The target is an aryl-sulfate sulfotransferase from Alphaproteobacteria, or possibly one domain of it: MIRKHSISLHGHRTSFSLEDAFWQEIRTIADHRQMPIASLIAEIDSNRRPDCNLSSALRLYVLDWLKGTLAS

The starting antibody Fv, with residues numbered sequentially along each chain, is: VH: QVQLQQPGAELVKPGTSMKLSCKASGYTFKYSEMHWVKQRPGQGLEWIGMIYAFDDNTKYNENFKSKATLTVDKSSSTAYMQFSSLTSEDSAVYYCVRYTIIKIGGGFDPFYWGQGTTLTVSS VL: DIVLTQSPASLAVSLGQRATISCRASESVTKGSVTFMHWYQQKPGQPPKLLIFRASNLQSGIPVRFSGSGSRTDFTLTINPVEADDVATYYCHQDNKIPWTFGSGTKLEIK

Structure prediction before any mutation:
């Protein structure tokens, strides 16, 4: 299920849409890194390519996270 | 081509303070955490703490909070660990470790270790 | 702090035989679908070298005779067959929680 989320990034309200499975992985990663979820999303937003929207950048980050568990 | 450059050895006297360096190259310094690990013969490996260059956030092992201060210089991609008041118990090898949780570029390398600095505290 | 209990402390194995090293965590090192347990080899004068990450994944460049297994709290590193180059100390490591913690090491020797 895709859900809309809104957060404040760099002083601006930003929204994005994620499937529940991706959202849960983002929460797990933020918990693992012991950082606020907004801080993790800010990191991902700051590092994304200019023509890659935030939702896609978040999904790709989750993909890169999971590839570490499937390498071999 | 990730590289972490640490001085090979440092010899210092008790009671002094000292700053160990770890110069990073071959990756985007601000998007990886830098961790520090102490190793004494017979005592294994101890995590000291970490610093995240993106927001300067630090986290410390309680055992090292009063001993070590972690900083970064983003312009030179260098991480530092400063000791307060050294004793002989601080004699050890100190590693910097670049930590990442995602696959970036080629293969996955979650823990990249520097070669370590052998610190000898001797009167 | 998560305590890692590694056994045995030392191990002597004949060339060509199997070596098995155990690591037990004082609490689960699994979070979501990821297990935060790793294995290192260390030779004198060198930093630890990553062998296995996330319990069972072989690091690039490591021979397939190294393998890891286990879940939650009980983990095993297997070396089969043991070769002369495998003389080293082996450590388990968890990064599920800070402080990171390490096992006390297993010294492998050839008999």
């Amino acid at each position: 299920m895709i859900r809309k989320h809104s957060i404040s990034l760099h002083g601006h309200r930003t929204s994005f849409s994620l499937e529940d499975a991706f959202w849960q992985e983002i929460r797990t990663i933020a918990d693992h890194r012991q950082m606020p979820i907004a801080s993790l999303i800010a990191e991902i937003d700051s590092n994304r390519r200019p023509d890659c929207n935030l939702s896609s950048a978040l999904r790709l980050y989750v993909l890169d996270w999971l590839k570490g568990t499937l390498a071999s | 081509q990730v590289q972490l450059q640490q001085p090979g050895a440092e010899l210092v006297k008790p009671g002094t303070s000292m700053k160990l360096s770890c110069k990073a190259s071959g990756y985007t310094f601000k998007y990886s955490e830098m961790h520090w690990v102490k190793q004494r013969p017979g005592q294994g490996l101890e995590w000291i703490g970490m610093i995240y260059a993106f927001d300067d956030n630090t986290k410390y092992n309680e055992n090292f909070k009063s001993k070590a201060t972690l900083t970064v210089d983003k312009s030179s991609s260098t991480a530092y660990m400063q000791f307060s008041s050294l004793t002989s118990e601080d004699s050890a090898v100190y590693y910097c470790v670049r930590y990442t949780i995602i696959k970036i570029g080629g293969g996955f390398d979650p823990f990249y270790w520097g070669q370590g600095t052998t610190l000898t505290v001797s009167s | 702090d998560i305590v890692l209990t590694q056994s045995p402390a030392s191990l002597a194995v004949s060339l060509g035989q199997r070596a098995t090293i155990s690591c037990r965590a004082s609490e689960s090192v699994t979070k979501g679908s990821v297990t935060f347990m790793h294995w290192y080899q260390q030779k004198p004068g060198q930093p630890p070298k990553l062998l296995i990450f996330r319990a069972s994944n072989l690091q690039s460049g490591i021979p397939v005779r190294f393998s890891g297994s286990g879940s939650r709290t009980d983990f095993t590193l297997t070396i089969n067959p043991v070769e002369a180059d495998d003389v080293a100390t082996y450590y388990c490591h968890q990064d599920n929680k800070i402080p990171w913690t390490f096992g006390s090491g297993t010294k492998l020797e050839i008999k």

All structures and outcomes here are computed predictions, and none has been tested by experiment.

What does swapping light-chain asparagine 57 to isoleucine do? Predicted binding is essentially unchanged. This CDR-L2 residue goes from grazing the target's Thr69, Leu70 and Ala71 to resting against Leu70. That hydrophobic gain may be offset by CDR-H3 losing a backbone hydrogen bond to target Asp64. The starting design remains the parent sequence.

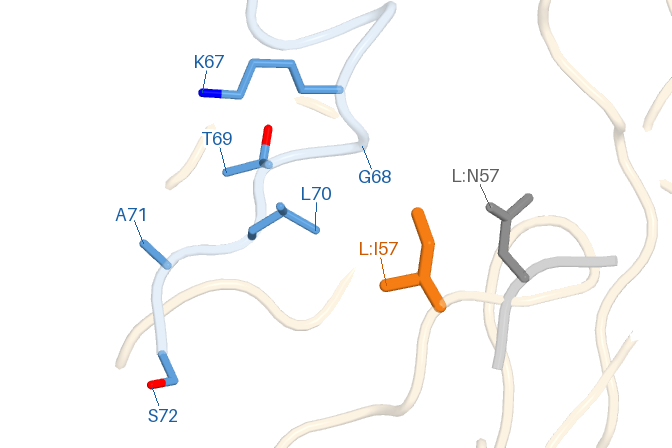
Light-chain asparagine 57 (old side chain, gray) to isoleucine (new, orange), with target residues including Thr69, Leu70 and Ala71 in blue. Here and below, any dashes link polar atoms that lie close in one sampled model; the text counts only contacts that most of the models share.

What about combining heavy-chain glutamate 33 to glutamine, phenylalanine 54 to alanine and isoleucine 104 to valine with light-chain isoleucine 98 to lysine? Predicted binding is reduced, and the mutant cannot be placed reliably on the target. It gives up the charge behind Glu33's salt bridge to target Arg33, and the Phe54 ring that lay against target Glu43 and Ser46. Either could matter, but the swaps cannot be judged separately.

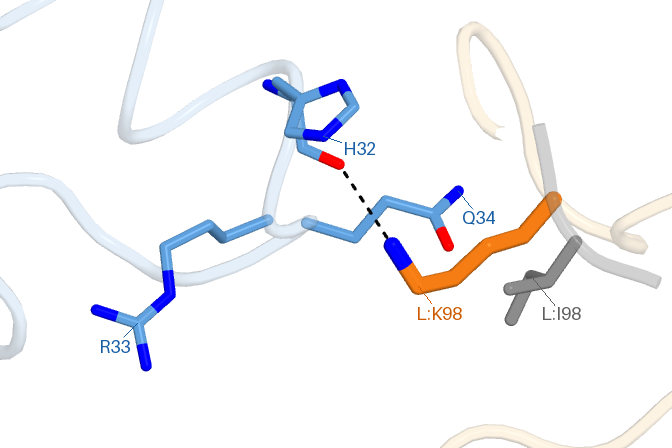
Light-chain isoleucine 98 to lysine, near target His32, Arg33 and Gln34.

How does light-chain lysine 31 to tyrosine fare? It is inferior by the score, with an uncertain binding position. The CDR-L1 lysine lies against the target's Thr28 and His32 and forms a salt bridge with its Asp31. A neutral ring cannot replace that charge pairing, which probably explains the drop.

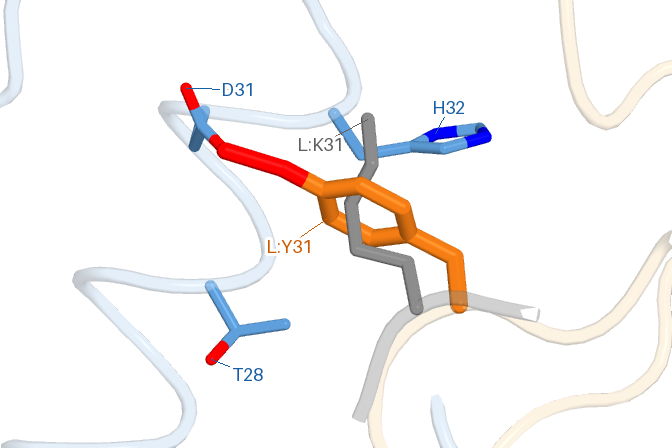
Light-chain lysine 31 to tyrosine, beside target Thr28, Asp31 and His32.

What happens with heavy-chain tyrosine 52 to leucine, isoleucine 102 to asparagine and phenylalanine 108 to leucine, plus light-chain isoleucine 98 to valine? Predicted binding is sharply reduced, and no trustworthy complex emerges. In the parent sequence, Tyr52 hydrogen-bonds to the target's Arg33 and Glu43, Ile102 lies against its Tyr61, Asp64 and Trp65, and Phe108 covers its Gly68. Disturbing both patches at once may be too much.

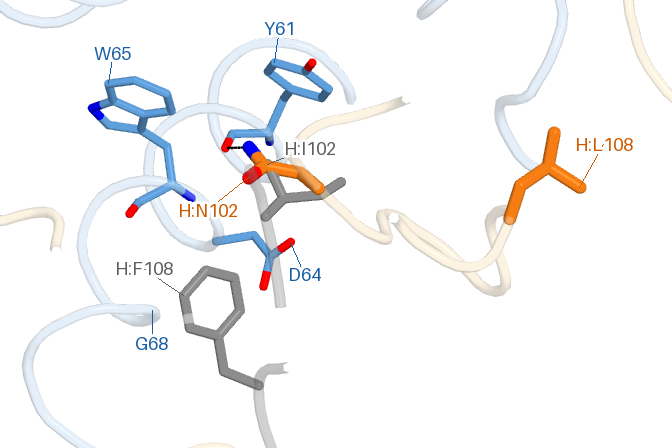
Heavy-chain isoleucine 102 to asparagine and phenylalanine 108 to leucine, with target Tyr61, Asp64, Trp65 and Gly68.

And heavy-chain tyrosine 31 to glutamine, joined by light-chain valine 34 to threonine, phenylalanine 36 to glutamate and arginine 54 to glycine? This mutant is far inferior by the score, and its placement is unreliable. Val34 and Phe36 both contact target Trp65, so making them polar plausibly spoils a hydrophobic patch. The side chains that met target Glu43 and Asn47 (Tyr31) and Gly68 and Thr69 (Arg54) are replaced too, so the cause may be shared.

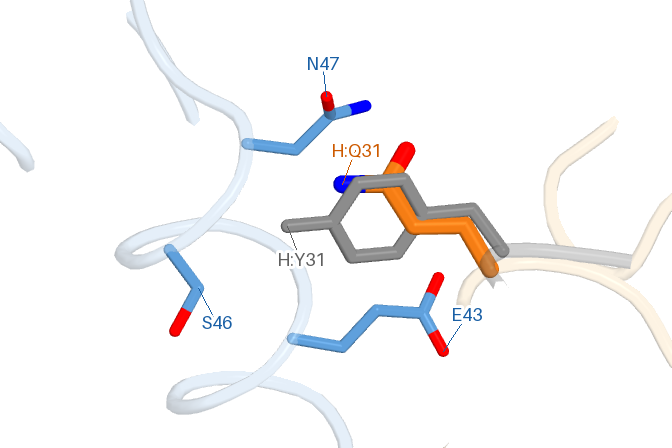
Heavy-chain tyrosine 31 to glutamine, overlaid on the parent's pose near target Glu43, Ser46 and Asn47.

Does heavy-chain threonine 28 to asparagine make a difference? Predicted binding is improved, and this becomes the parent sequence. The CDR-H1 threonine has no consistent contact, while asparagine just reaches target Asn47. An amide suits that polar neighbor, though so faint a touch hardly explains the gain.

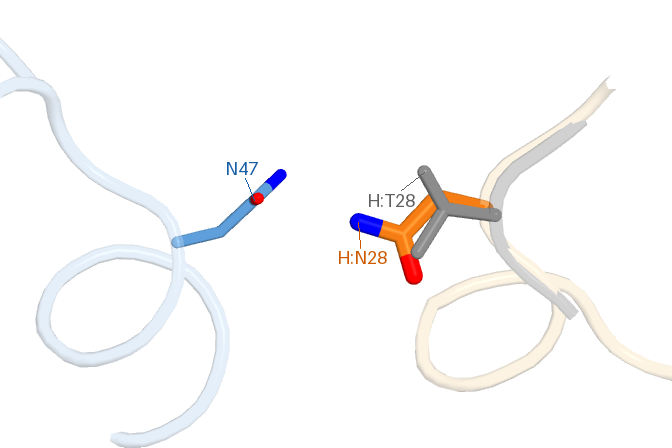
Heavy-chain threonine 28 to asparagine, with target Asn47.

What comes of heavy-chain tyrosine 52 to histidine? Predicted binding stays about level, so the parent sequence stands. In CDR-H2, tyrosine's hydrogen bond to target Glu43 gives way to one from histidine to the backbone of target Arg33, and the new ring leans on Met35 nearby. Another polar aromatic can apparently do a comparable job.

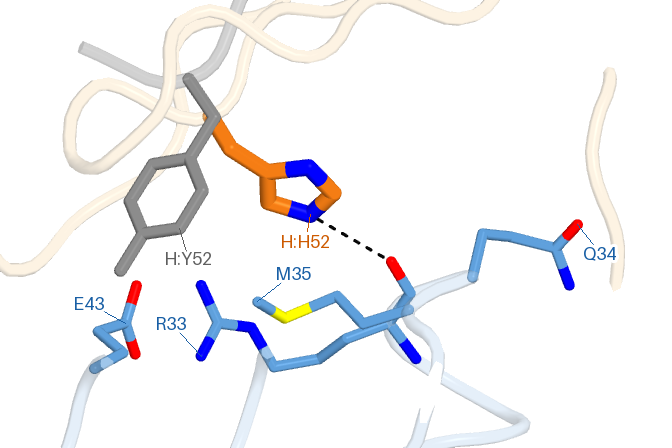
Heavy-chain tyrosine 52 to histidine, among target Arg33, Gln34, Met35 and Glu43.

How about heavy-chain isoleucine 102 to proline? The mutant is superior by the score and is carried forward. This CDR-H3 position leaves the target's Tyr61, Asp64 and Trp65 for Gly68, while heavy-chain Ile101 and Ile104 pick up target Tyr61 and Leu63, respectively. Proline restricts the backbone and may favor a better-fitting loop shape, even though a backbone hydrogen bond to Asp64 is lost.

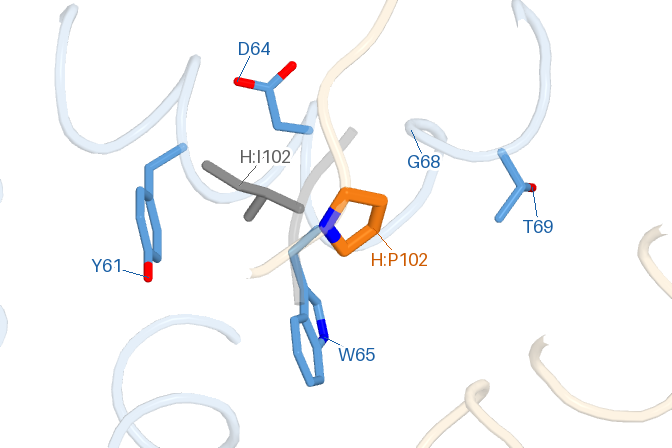
Heavy-chain isoleucine 102 to proline, near target Tyr61, Asp64, Trp65 and Gly68.

What follows from heavy-chain tyrosine 31 to histidine, with light-chain valine 34 to tyrosine and isoleucine 98 to asparagine? Predicted binding is greatly reduced. Tyr34 and Asn98 add hydrogen bonds to the target's Glu25 and Gln34, respectively. However, His31 keeps only target Asn47, dropping Glu43 and Ser46, and light-chain Phe53 and Asn57 lose target Thr69. The new bonds seemingly fail to make up for those losses.

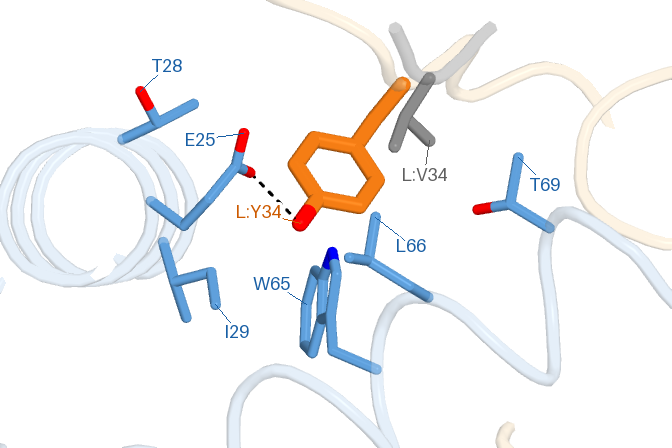
Light-chain valine 34 to tyrosine, with target Glu25, Thr28, Trp65 and Leu66.

What is the effect of heavy-chain aspartate 109 to asparagine? Predicted binding is reduced. Neither residue holds a contact with the target, yet light-chain Lys31 loses its salt bridge to target Asp31, and heavy-chain Lys59 comes off target Gln34. The effect is presumably indirect, perhaps through the shape of CDR-H3.

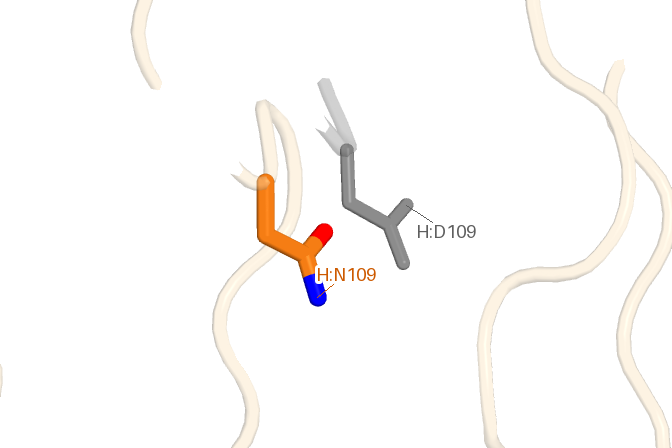
Heavy-chain aspartate 109 to asparagine, with no target residue close enough to draw.

Where does light-chain phenylalanine 36 to glutamine lead? To a mutant that is far inferior by the score. The CDR-L1 phenylalanine touches both His32 and Trp65 on the target, whereas glutamine keeps only His32. This lone swap suggests that covering the tryptophan with a nonpolar ring matters a great deal.

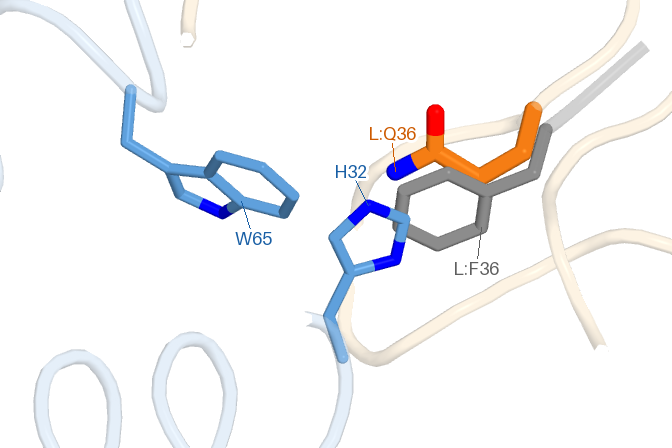
Light-chain phenylalanine 36 to glutamine, beside target His32 and Trp65.

What if heavy-chain glutamate 33 goes to lysine? Predicted binding is strongly reduced, and the antibody finds no dependable position. The CDR-H1 glutamate forms a salt bridge with target Arg33, so reversing its charge probably turns attraction into repulsion.

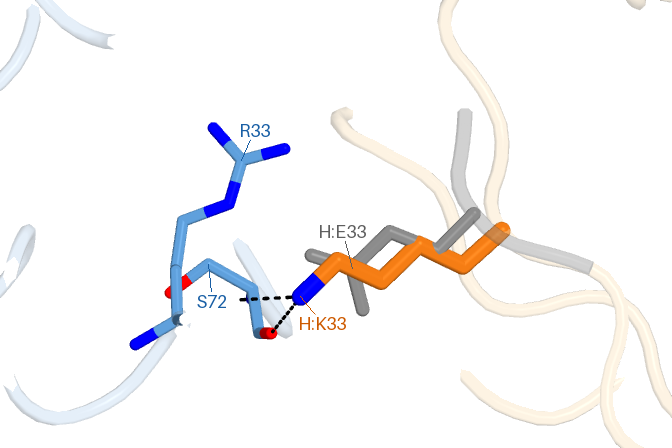
Heavy-chain glutamate 33 to lysine, with target Arg33 and Ser72.

How does heavy-chain tyrosine 52 to asparagine compare? It is inferior by the score. Tyrosine sits against the target's Met35 and Glu43 and hydrogen-bonds to the latter, while asparagine only skims Met35, Pro36 and Ser39. Since histidine was tolerated, polarity without a ring's reach and surface seems insufficient.

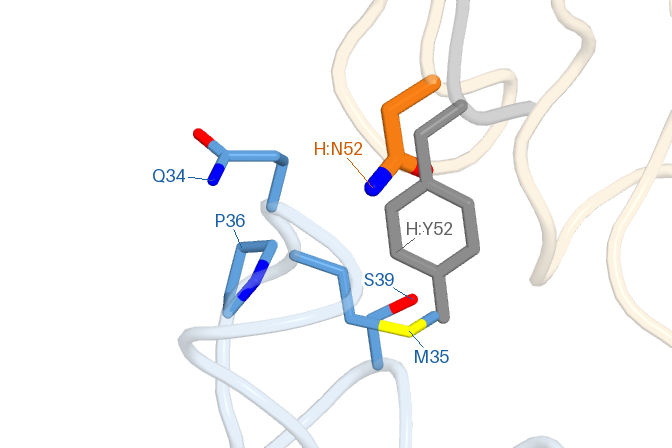
Heavy-chain tyrosine 52 to asparagine, with the parent overlaid on the new pose near target Gln34, Met35, Pro36 and Ser39.

What do heavy-chain tyrosine 31 to phenylalanine and phenylalanine 54 to isoleucine do alongside light-chain asparagine 57 to arginine? Predicted binding is improved, and all three enter the parent sequence. Phe31 keeps the target's Glu43 and Ser46 and trades Asn47 for His10 and Ala42, while heavy-chain Asn28 now hydrogen-bonds to Ser46 and Asn47. Ile54 withdraws from the interface. Arg57 replaces a hydrogen bond to target Thr69 with bonds to the backbone of Lys67 and Gly68, at a helix end where exposed carbonyls suit arginine. No single swap can claim the gain.

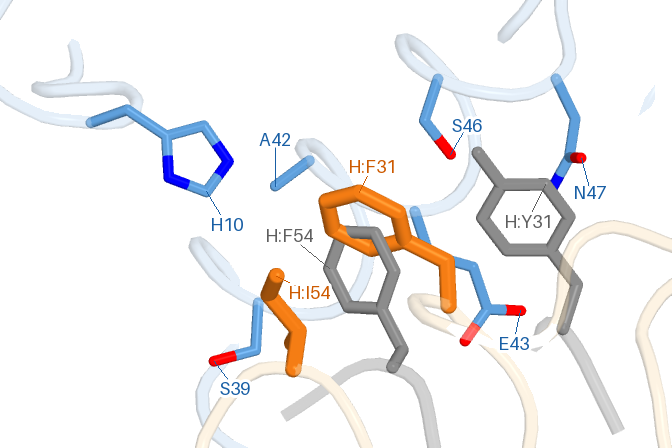
Heavy-chain tyrosine 31 to phenylalanine and phenylalanine 54 to isoleucine, near target His10, Ala42, Glu43, Ser46 and Asn47.

What about heavy-chain phenylalanine 31 to leucine and tyrosine 52 to leucine, with light-chain phenylalanine 36 to tyrosine and phenylalanine 53 to valine? The mutant is far inferior by the score, and its complex is too uncertain to read. It removes both rings beside target Glu43, along with the framework ring lying on target Gly68 and Leu70, and adds a hydroxyl near target Trp65. Lost aromatic surface is a plausible cause, though no swap is isolated.

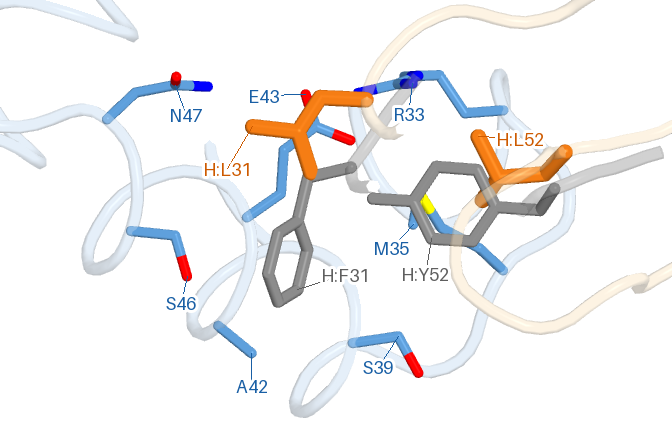
Heavy-chain phenylalanine 31 to leucine and tyrosine 52 to leucine, with target Met35, Ala42, Glu43 and Ser46.

And heavy-chain phenylalanine 31 to aspartate? Predicted binding is reduced. Aspartate makes hydrogen bonds to the target's Asn47 and Arg33, but gives up His10, Ala42 and Ser46 and puts a negative charge close to Glu43. Heavy-chain Asn28 also loses its hydrogen bonds. Repulsion and poorer packing probably both contribute.

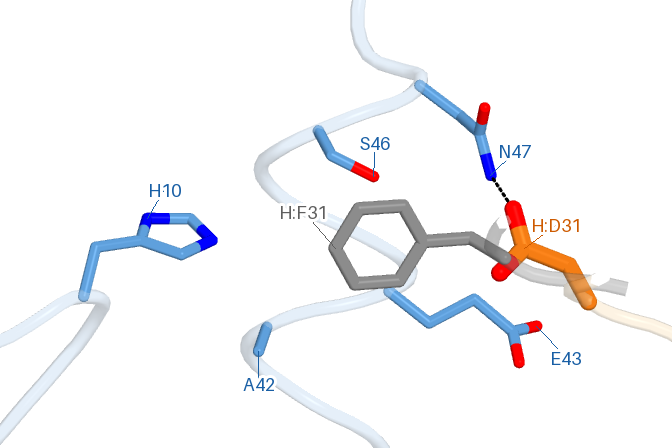
Heavy-chain phenylalanine 31 to aspartate, among target His10, Ala42, Glu43, Ser46 and Asn47.

What results from heavy-chain isoleucine 104 to glutamine and phenylalanine 108 to tyrosine, plus light-chain serine 33 to glycine and leucine 58 to phenylalanine? This mutant is superior by the score and becomes the parent sequence. Position 104 moves from the target's Ala57, Leu60 and Tyr61 to Arg48, and hydrogen-bonds to the backbone of Arg49. Tyr108 keeps its backbone bonds to target Thr69 and Ala71 and adds a bond to the Trp65 backbone. The CDR-H3 backbone also gains hydrogen bonds to target Asp64. With the light-chain pair scarcely in contact, this polar network is the likelier explanation, though the four swaps are only tested together.

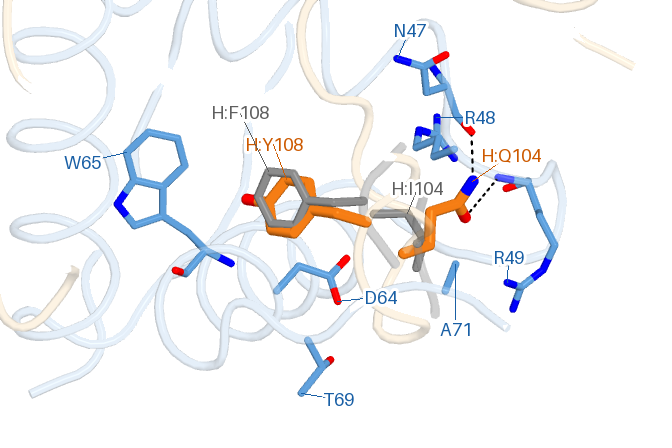
Heavy-chain isoleucine 104 to glutamine and phenylalanine 108 to tyrosine, with target Arg48, Arg49, Asp64, Trp65, Thr69 and Ala71.

What does heavy-chain tyrosine 52 to valine do? Predicted binding is heavily reduced. Valine only brushes target Met35 and loses Glu43 altogether, and heavy-chain Asn28 no longer bonds to target Ser46 and Asn47. Short and nonpolar, valine seems to lack both the reach and the hydrogen bonding that tyrosine and histidine supply.

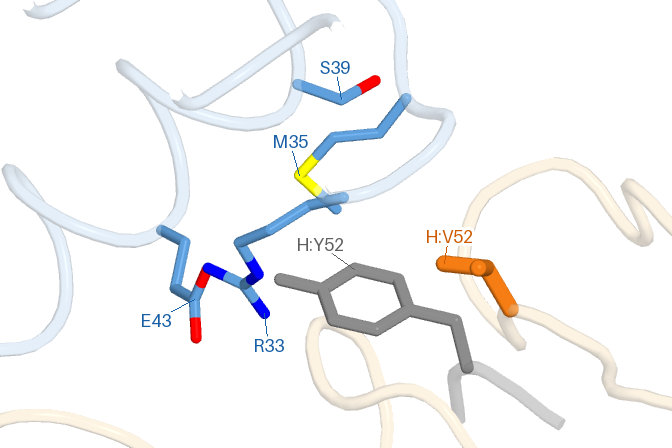
Heavy-chain tyrosine 52 to valine, near target Arg33, Met35, Ser39 and Glu43.

The best design overall is the mutant that introduces heavy-chain Gln104 and Tyr108. It is far superior to the start by the score, and its interface is predicted with confidence. It also carries heavy-chain Asn28, Phe31, Ile54 and Pro102, and light-chain Gly33, Arg57 and Phe58: VH: QVQLQQPGAELVKPGTSMKLSCKASGYNFKFSEMHWVKQRPGQGLEWIGMIYAIDDNTKYNENFKSKATLTVDKSSSTAYMQFSSLTSEDSAVYYCVRYTIPKQGGGYDPFYWGQGTTLTVSS VL: DIVLTQSPASLAVSLGQRATISCRASESVTKGGVTFMHWYQQKPGQPPKLLIFRASRFQSGIPVRFSGSGSRTDFTLTINPVEADDVATYYCHQDNKIPWTFGSGTKLEIK

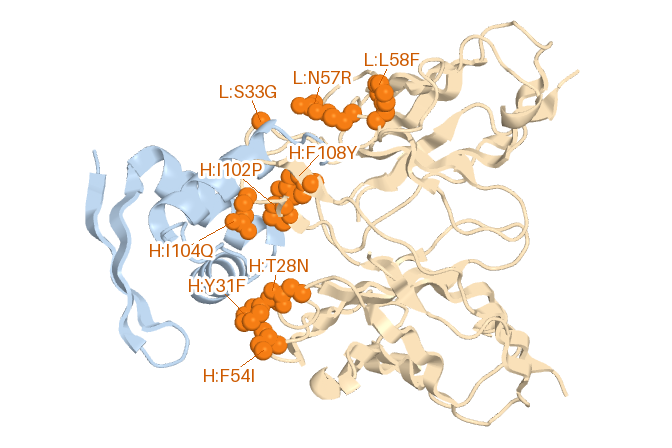
The whole final complex, with the target pale blue, the binder pale orange and side chains that differ from the start as orange spheres.

So what does this target want? The predictions favor an acid at heavy-chain 33 facing target Arg33, a nonpolar ring at light-chain 36 against target His32 and Trp65, and a hydrogen-bonding ring, tyrosine or histidine, at heavy-chain 52 beside target Met35. Along the target helix bearing Ala42 to Asn47, they favor phenylalanine or tyrosine at heavy-chain 31 and asparagine at 28. Light-chain Lys31 is also preferred to tyrosine, although its salt bridge is not a firm feature of the final complex.

In CDR-H3, they favor proline at 102, aspartate at 109 and a loop whose backbone from 103 to 107 hydrogen-bonds to target Asp64. Heavy-chain Gln104 and Tyr108 and light-chain Arg57 all bond to the target's backbone, but each is supported only as part of a group of swaps.

The predictions argue against a positive charge facing target Arg33, a negative one beside Glu43, a polar replacement for the light-chain ring on Trp65, and short side chains at heavy-chain 52.